# Mutations in a minibinder against an Lrp/AsnC family regulator

The target is an Lrp/AsnC family transcriptional regulator from Pseudomonadota.

Target sequence: MEISNSDRRLIAALQRDARQSVSELARALGVSRTTVQKRLERLQASGVIAGYSVKLSDGFRAQGLQAYVSLVVKPQCSAPVAKALQRLPRVEALYAVSGKVDLVAILRVGSPPELDETLDAIGAIEGVLDTESAIVLSTKFDRR

Starting binder sequence: SPDREPFRSAEEALRALRELAGDDADYGLIAFRDPRDRRTYEGYITRNRDVYPVYLRDGKAHEEKL

Modelled complex:
């Protein structure tokens, strides 16, 4: 689906503050409430807007751990390994990368024992040859 | 050193790193699969620009300069 510059402005406004009312969005964008409603419906129905989420404070998130896992996998095993990783709920994201490793996974776990368990589960996946993980000790900032 | 052992749990590793580094240094933690196909943790402390491995010996954490 091709999106217009007006669609991009609506998305940007929501990215700043997703709790804005339709009236506030209409005023900010210089369009009618009906126009905002139709644009939101179209963007949601097409899947351009996949959903909404909350950002949690650093203090709340500090009760858990994040880690970046680099994986080397057997040739032609990237797809089945990725599928197995997708089934692990503590794997928050997975990227195929260039360079010396094949995949990078981002983990979010609630405790150090959960990190142990998750790393063991990842290492047990058929086709995983090697893993190396960097544990996030503090977040200096995050603009995602 | 011949008696160095890695940590086997994240909790033990993090506790040791925080204690040894105190408020004066940064620290880091990396997990590997060891040669026996088991997960291990290796820690390090950074003081200024120097890196000091942290390991276990006789069940106690040690900081060693490179």
């Amino acid at each position: 689906m091709e999106i217009s510059n007006s669609d991009r402005r609506l998305i940007a406004a929501l990215q700043r503050d997703a709790r804005q009312s339709v009236s506030e969005l209409a005023r900010a964008l210089g369009v009618s409430r009906t126009t905002v409603q139709k644009r939101l419906e179209r963007l949601q129905a097409s899947g351009v807007i996949a959903g909404y989420s909350v950002k949690l404070s650093d203090g709340f998130r500090a009760q858990g751990l994040q880690a970046y896992v680099s994986l080397v996998v057997k040739p032609q095993c990237s797809a089945p390994v990725a599928k197995a990783l997708q089934r692990l709920p503590r794997v928050e994201a997975l990227y195929a990368v260039s360079g010396k490793v094949d995949l990078v996974a981002i983990l979010r776990v609630g405790s150090p024992p959960e990190l142990d368990e998750t790393l063991d589960a990842i290492g047990a996946i058929e086709g995983v040859l090697d893993t190396e993980s960097a544990i996030v000790l503090s977040t200096k900032f995050d603009r995602r | 050193s011949p008696d160095r052992e890695p940590f086997r749990s994240a909790e033990e590793a993090l506790r040791a790193l925080r204690e040894l580094a105190g408020d004066d240094a940064d620290y880091g933690l990396i997990a590997f699969r060891d040669p026996r196909d088991r997960r291990t943790y290796e820690g390090y402390i950074t003081r200024n620009r120097d890196v000091y491995p942290v390991y276990l010996r006789d069940g106690k954490a040690h900081e060693e300069k490179l």

All structures and binding outcomes here are computed predictions, not measurements.

## 1. E11G and Y27K

Binder E11, in the first helix, rests against target P112, while binder Y27, in the first strand, lies against target L137. With glycine and lysine in their places, the mutant is predicted to bind worse than the starting design. It has no reliable placement on the target. Glycine may loosen the helix, and lysine may be a poor neighbour for leucine, but the two effects cannot be separated.

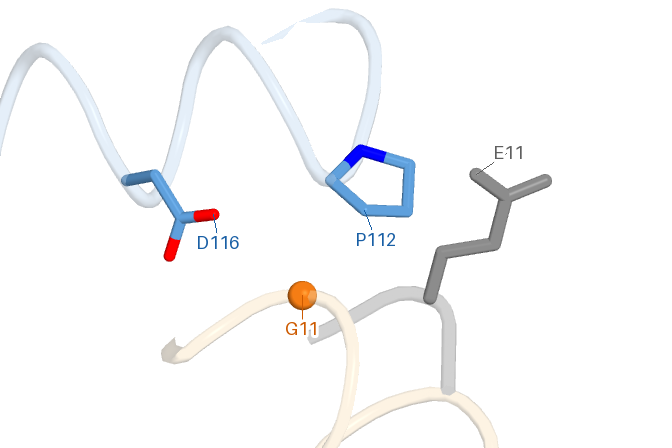
E11G near target P112 and D116, with the old side chain in gray, the new residue in orange and target residues in blue. The close-ups each come from a single predicted structure, whose polar contacts are dashed; the text counts only contacts that most of the models share.

## 2. I30K and A31T

Both mutations fall in the binder's first strand, where I30 touches target E132 and A31 hydrogen-bonds to target S133, backbone to backbone. Predicted affinity is lower, and the binding geometry is uncertain. Lysine could in principle pair with the glutamate, but any such benefit may be outweighed by losing the isoleucine's packing or by fitting a branched threonine beside the paired strands.

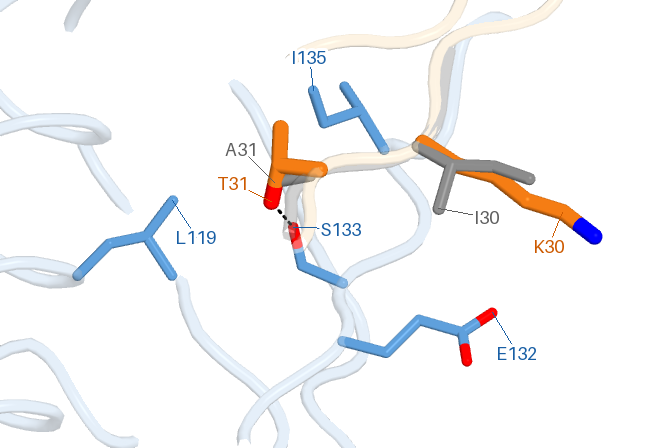
I30K and A31T with target L119, E132, S133 and I135.

## 3. L14D and A31S

L14, on the binder helix, sits against target L65 and P112. It becomes aspartate, while binder A31, paired with target S133, becomes serine. This mutant ranks far lower, with no dependable bound structure. Placing a carboxylate against a nonpolar patch is a likely cost, although the serine may contribute too.

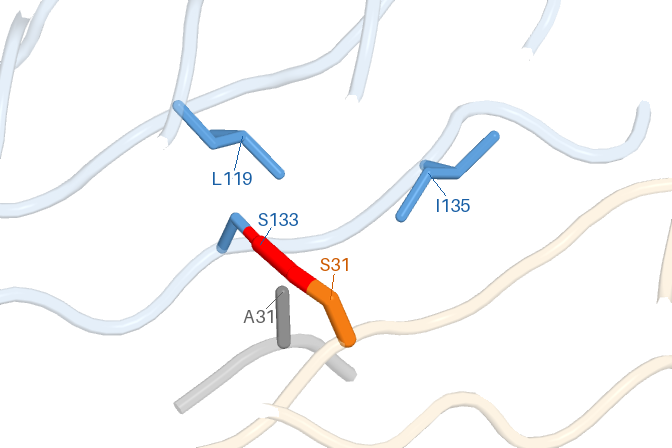
A31S beside target L119, S133 and I135.

## 4. A10R

A10 in the binder helix nestles against target P112, and its backbone hydrogen-bonds to target D116. Arginine here is predicted to be strongly deleterious. Its contacts cannot be assigned with confidence, but the helix probably approaches the target too closely at this point to leave room for a long, charged side chain.

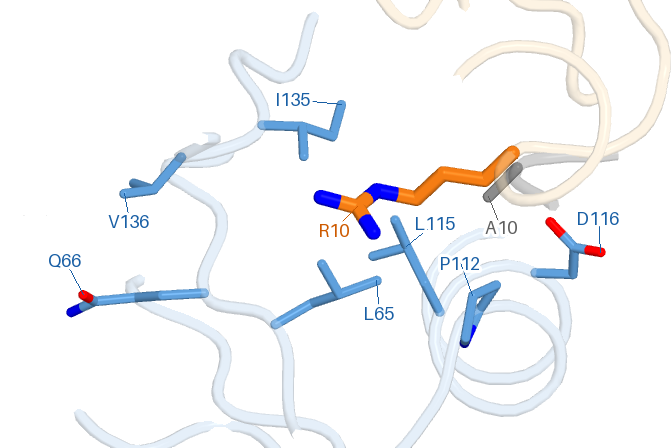
A10R laid onto the earlier design's pose, among target residues including L65, P112, L115, D116 and I135.

## 5. F32Y and D50E

Binder F32, in the first strand, leans on target E132, whereas binder D50, in the third strand, makes no lasting contact with the target. These conservative mutations are together predicted to be neutral, and the starting design stays in place. The tyrosine meets E132 much as phenylalanine does, with no evident new interaction for its hydroxyl, and binder E50 still finds no steady partner.

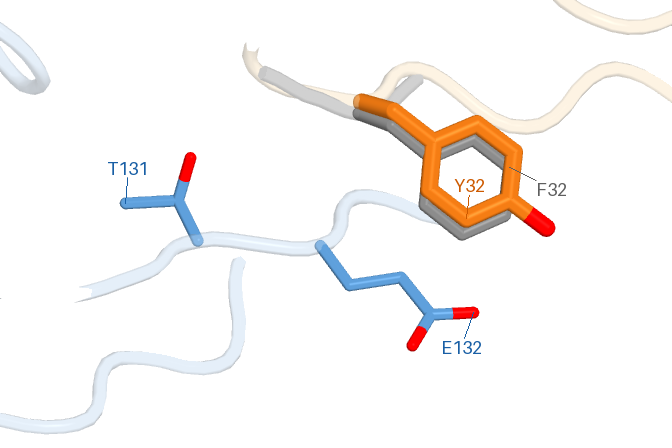
F32Y next to target T131 and E132.

## 6. F32R

The same binder phenylalanine, lying against target E132, now becomes arginine. The mutant is predicted to bind better and becomes the best design so far. R32 keeps the packing and adds a salt bridge to E132. That charge pairing, which neither phenylalanine nor tyrosine can offer, is the likely source of the gain.

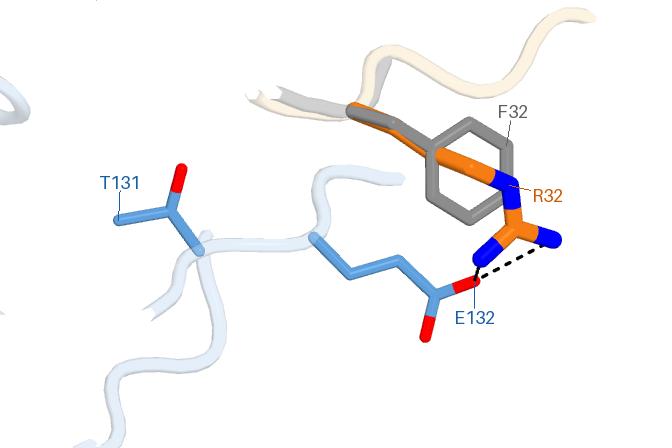
F32R next to target T131 and E132.

## 7. R8L and D37S

Binder R8 and D37 both lie in loops, and neither touches the target consistently. With leucine and serine added to the F32R design, predicted affinity is higher, so both mutations are carried forward. The new residues make no steady contact either. The contacts therefore do not explain the gain, and neither mutation can be credited alone.

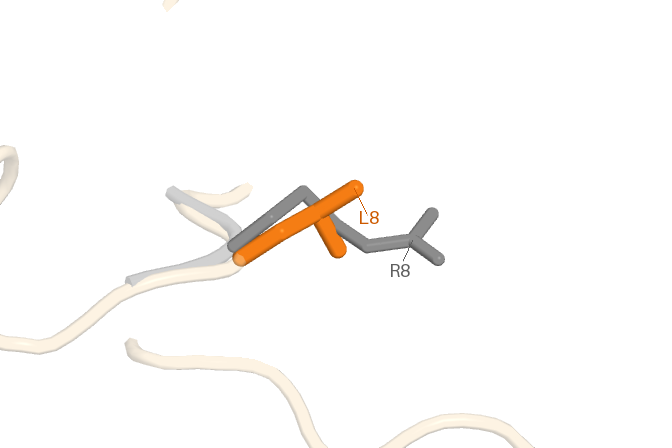
R8L in a binder loop, with no target residue near enough to be drawn.

## 8. L29F and A31R

In the binder's first strand, L29 meets target I135 through both its side chain and a backbone hydrogen bond, and A31 pairs with target S133. Enlarging both makes predicted binding much weaker than for the best design so far.

The binder shifts: F29 now pairs with target S133 and touches L119, while R31 pairs with target T131 and forms a salt bridge to D120. Binder A10, L14 and R33 lose their packing on target P112, L65 and G123, respectively. The added bulk seems to push the strand out of register, at a cost the new salt bridge does not repay.

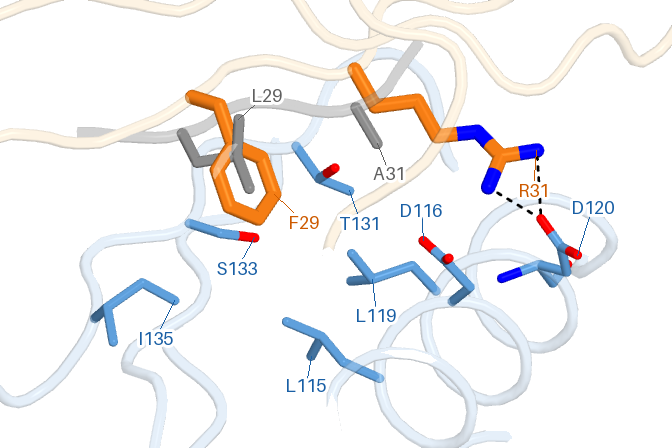
L29F and A31R, with the old binder laid onto the new pose, near target L119, D120, T131, S133 and I135.

## 9. A31V

Here binder A31, the backbone partner of target S133, changes on its own. The valine mutant is predicted to bind far worse. The backbone hydrogen bond survives and V31 reaches target L119, but binder Y41 loses its contact with that leucine. Even a modest branched side chain appears to compete with the tyrosine for space, which would also fit the earlier mutant carrying threonine.

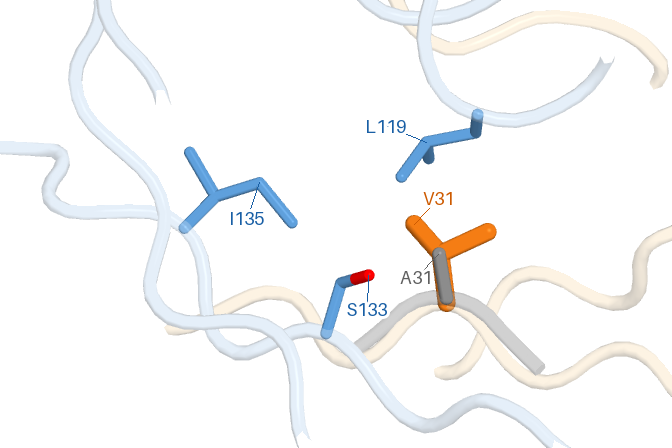
A31V with target L119, S133 and I135.

## 10. E11Y and L14V

In the best design so far, binder helix residues E11 and L14 touch target P112 and L65, respectively. Replacing them with tyrosine and valine gives a mutant that ranks much lower. No trustworthy arrangement of the complex emerges. Valine is shorter than leucine and less comfortable in a helix, so it may fail to cover L65, though the bulky tyrosine could also be responsible.

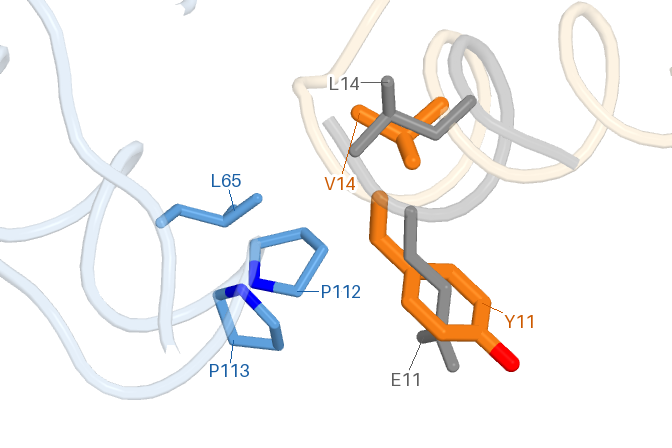
E11Y and L14V near target L65, P112 and P113.

## 11. R39A and Y41Q

Binder R39 reaches from a loop to lie against target D116 and L119, forming salt bridges with D116 and D120. Binder Y41, in the second strand, covers target L115, L119 and I135 and hydrogen-bonds to D116. Predicted affinity is far lower for the double mutant.

A39 has no lasting contact, and Q41 only grazes D116 and L119. The binder moves, so that its G28 replaces L29 as the backbone partner of target I135 and its Y27 leaves target L137. Losing charge pairing and aromatic packing together probably unseats it, though each mutation's share is unknown.

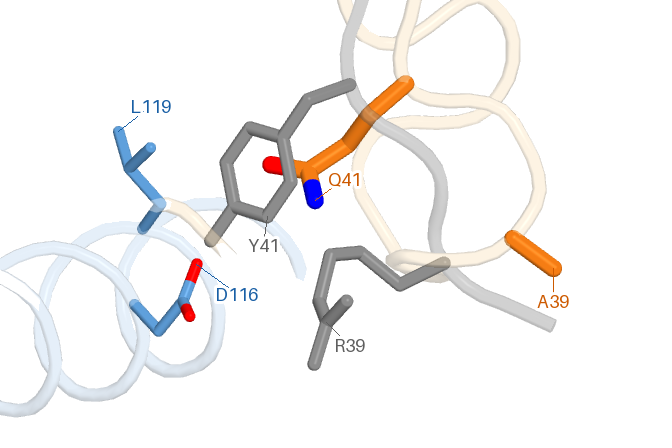
R39A and Y41Q, with the old binder laid onto the new pose, beside target D116 and L119.

## 12. E11V and I30S

This mutant changes binder E11, on the helix against target P112, and binder I30, on the strand against target E132. The pair is predicted to be highly deleterious, and the binder's position is left unresolved. Valine favors strands over helices, while serine gives up isoleucine's bulk and strand preference, so either could weaken its part of the interface.

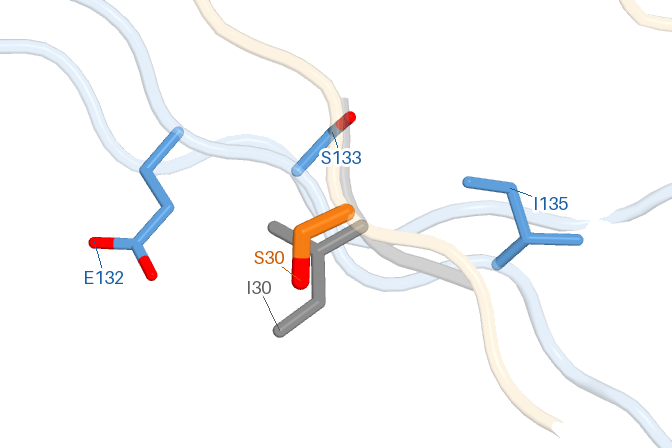
I30S with target E132, S133 and I135.

## 13. E11T

Binder E11, the helix residue touching target P112, now becomes threonine with no accompanying mutation. Predicted binding is essentially unchanged, and the mutation is not kept. T11 only brushes target P112 and P113, while binder L14 regains contact with P112. The glutamate thus seems dispensable, perhaps because the leucine can cover the same proline.

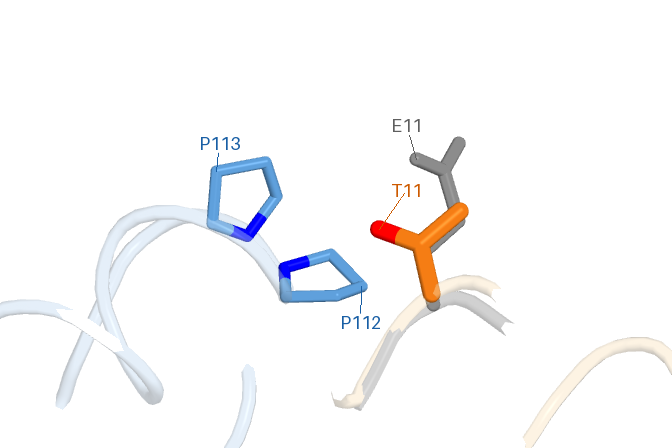
E11T beside target P112 and P113.

## 14. Y27I and A31T

Along the binder's first strand, Y27 rests on target L137 and A31 pairs with target S133. With isoleucine and threonine there, the mutant is predicted to bind much worse. It cannot be placed reliably on the target. Threonine is the natural suspect, since it is shaped like the valine tried at position 31, but a cost from Y27I is not excluded.

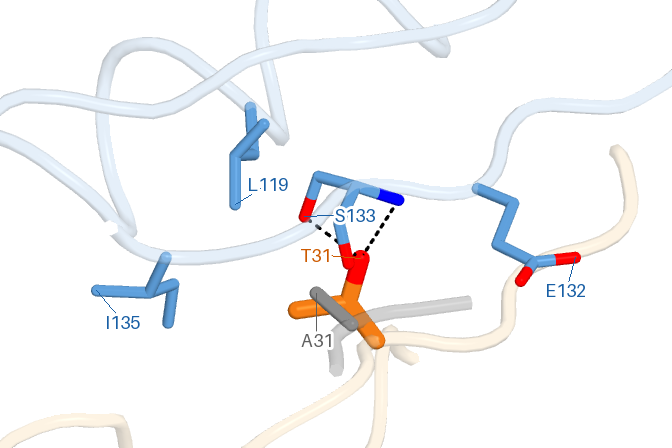
A31T among target L119, E132, S133 and I135.

## 15. Y27T and P35M

Binder Y27 contacts target L137 at one end of the first strand, and binder P35 contacts target L129 from the loop beyond the other end. Predicted binding is stronger with threonine and methionine, and both join the best design so far.

T27 makes only glancing contact with L137, while M35 forms a backbone hydrogen bond with the backbone of L129. Proline has no amide hydrogen and restricts the chain, so replacing it plausibly extends the strand pairing. Neither mutation is tested alone, however.

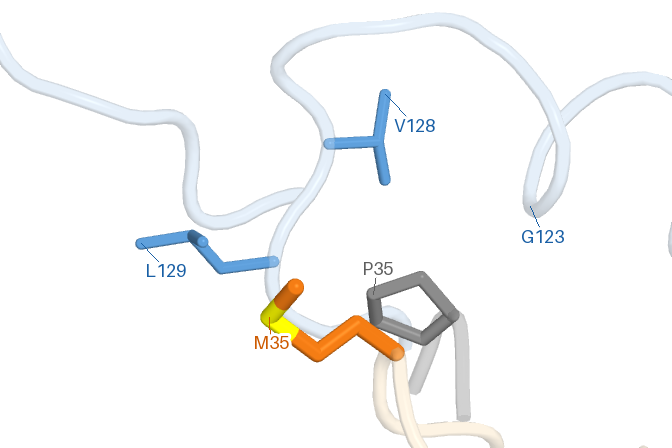
P35M near target G123, V128 and L129.

## 16. L29S

Binder L29, in the first strand, pairs with the backbone of target I135 and now lies against both I135 and L137. The serine mutant ranks far lower. S29 scarcely reaches L137, and the binder slips: its I30 leaves target E132 and A134 to pair with I135, and its A31 loses the hydrogen bond to target S133. Leucine's nonpolar side chain probably holds the strand in register, and the shift in the mutant carrying phenylalanine is compatible with size mattering too.

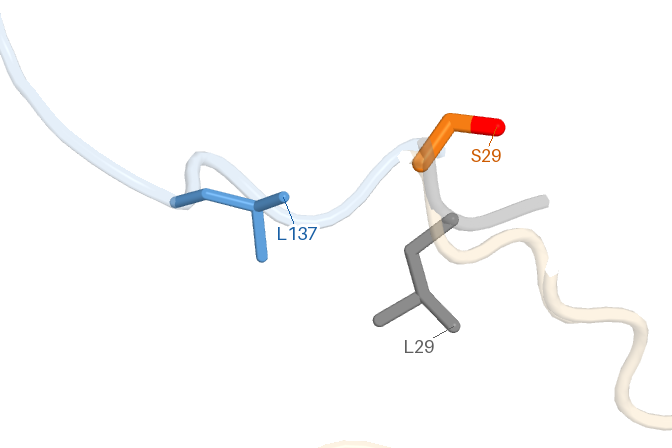
L29S, with the old binder laid onto the new pose, beside target L137.

## What the target wants from a binder

The best design overall carries R8L, Y27T, F32R, P35M and D37S. It is predicted to bind far better than the starting design, with a confidently modelled interface.

Final binder sequence: SPDREPFLSAEEALRALRELAGDDADTGLIARRDMRSRRTYEGYITRNRDVYPVYLRDGKAHEEKL

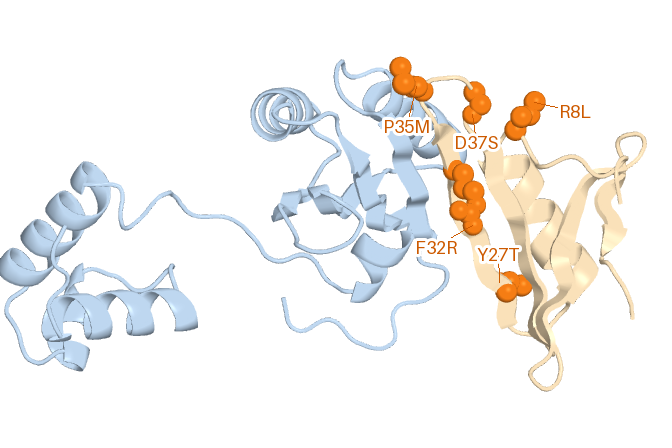
The whole final complex, with the target in pale blue, the binder in pale orange and side chains that differ from the start as orange spheres.

The predictions favor a binder strand and adjoining loop whose residues 29, 31, 33 and 35 pair with the backbones of target I135, S133, T131 and L129. On the binder, that arrangement does best with leucine at 29, a small alanine at 31 and arginine at 32 to meet target E132. Isoleucine at 30 and a residue with a free backbone amide at 35 also appear useful, though the evidence comes from double mutants.

Beside the strand, the predictions favor a small binder residue at 10 and leucine at 14 over the nonpolar patch formed by target L65 and P112. They also favor keeping binder R39 and Y41 together, with the arginine near target D116 and D120 and the aromatic ring on target L115, L119 and I135. Binder positions 11 and 27 can accept threonine, and the predicted benefit of the loop mutations at 8 and 37 remains unexplained.

The changes to avoid, on these predictions, are a long side chain at binder position 10, branching or bulk at 31, a small polar residue at 29 and, less certainly, a charged or shorter one at 14. A new salt bridge appears to help when it fits the existing strand register and leaves the surrounding packing intact.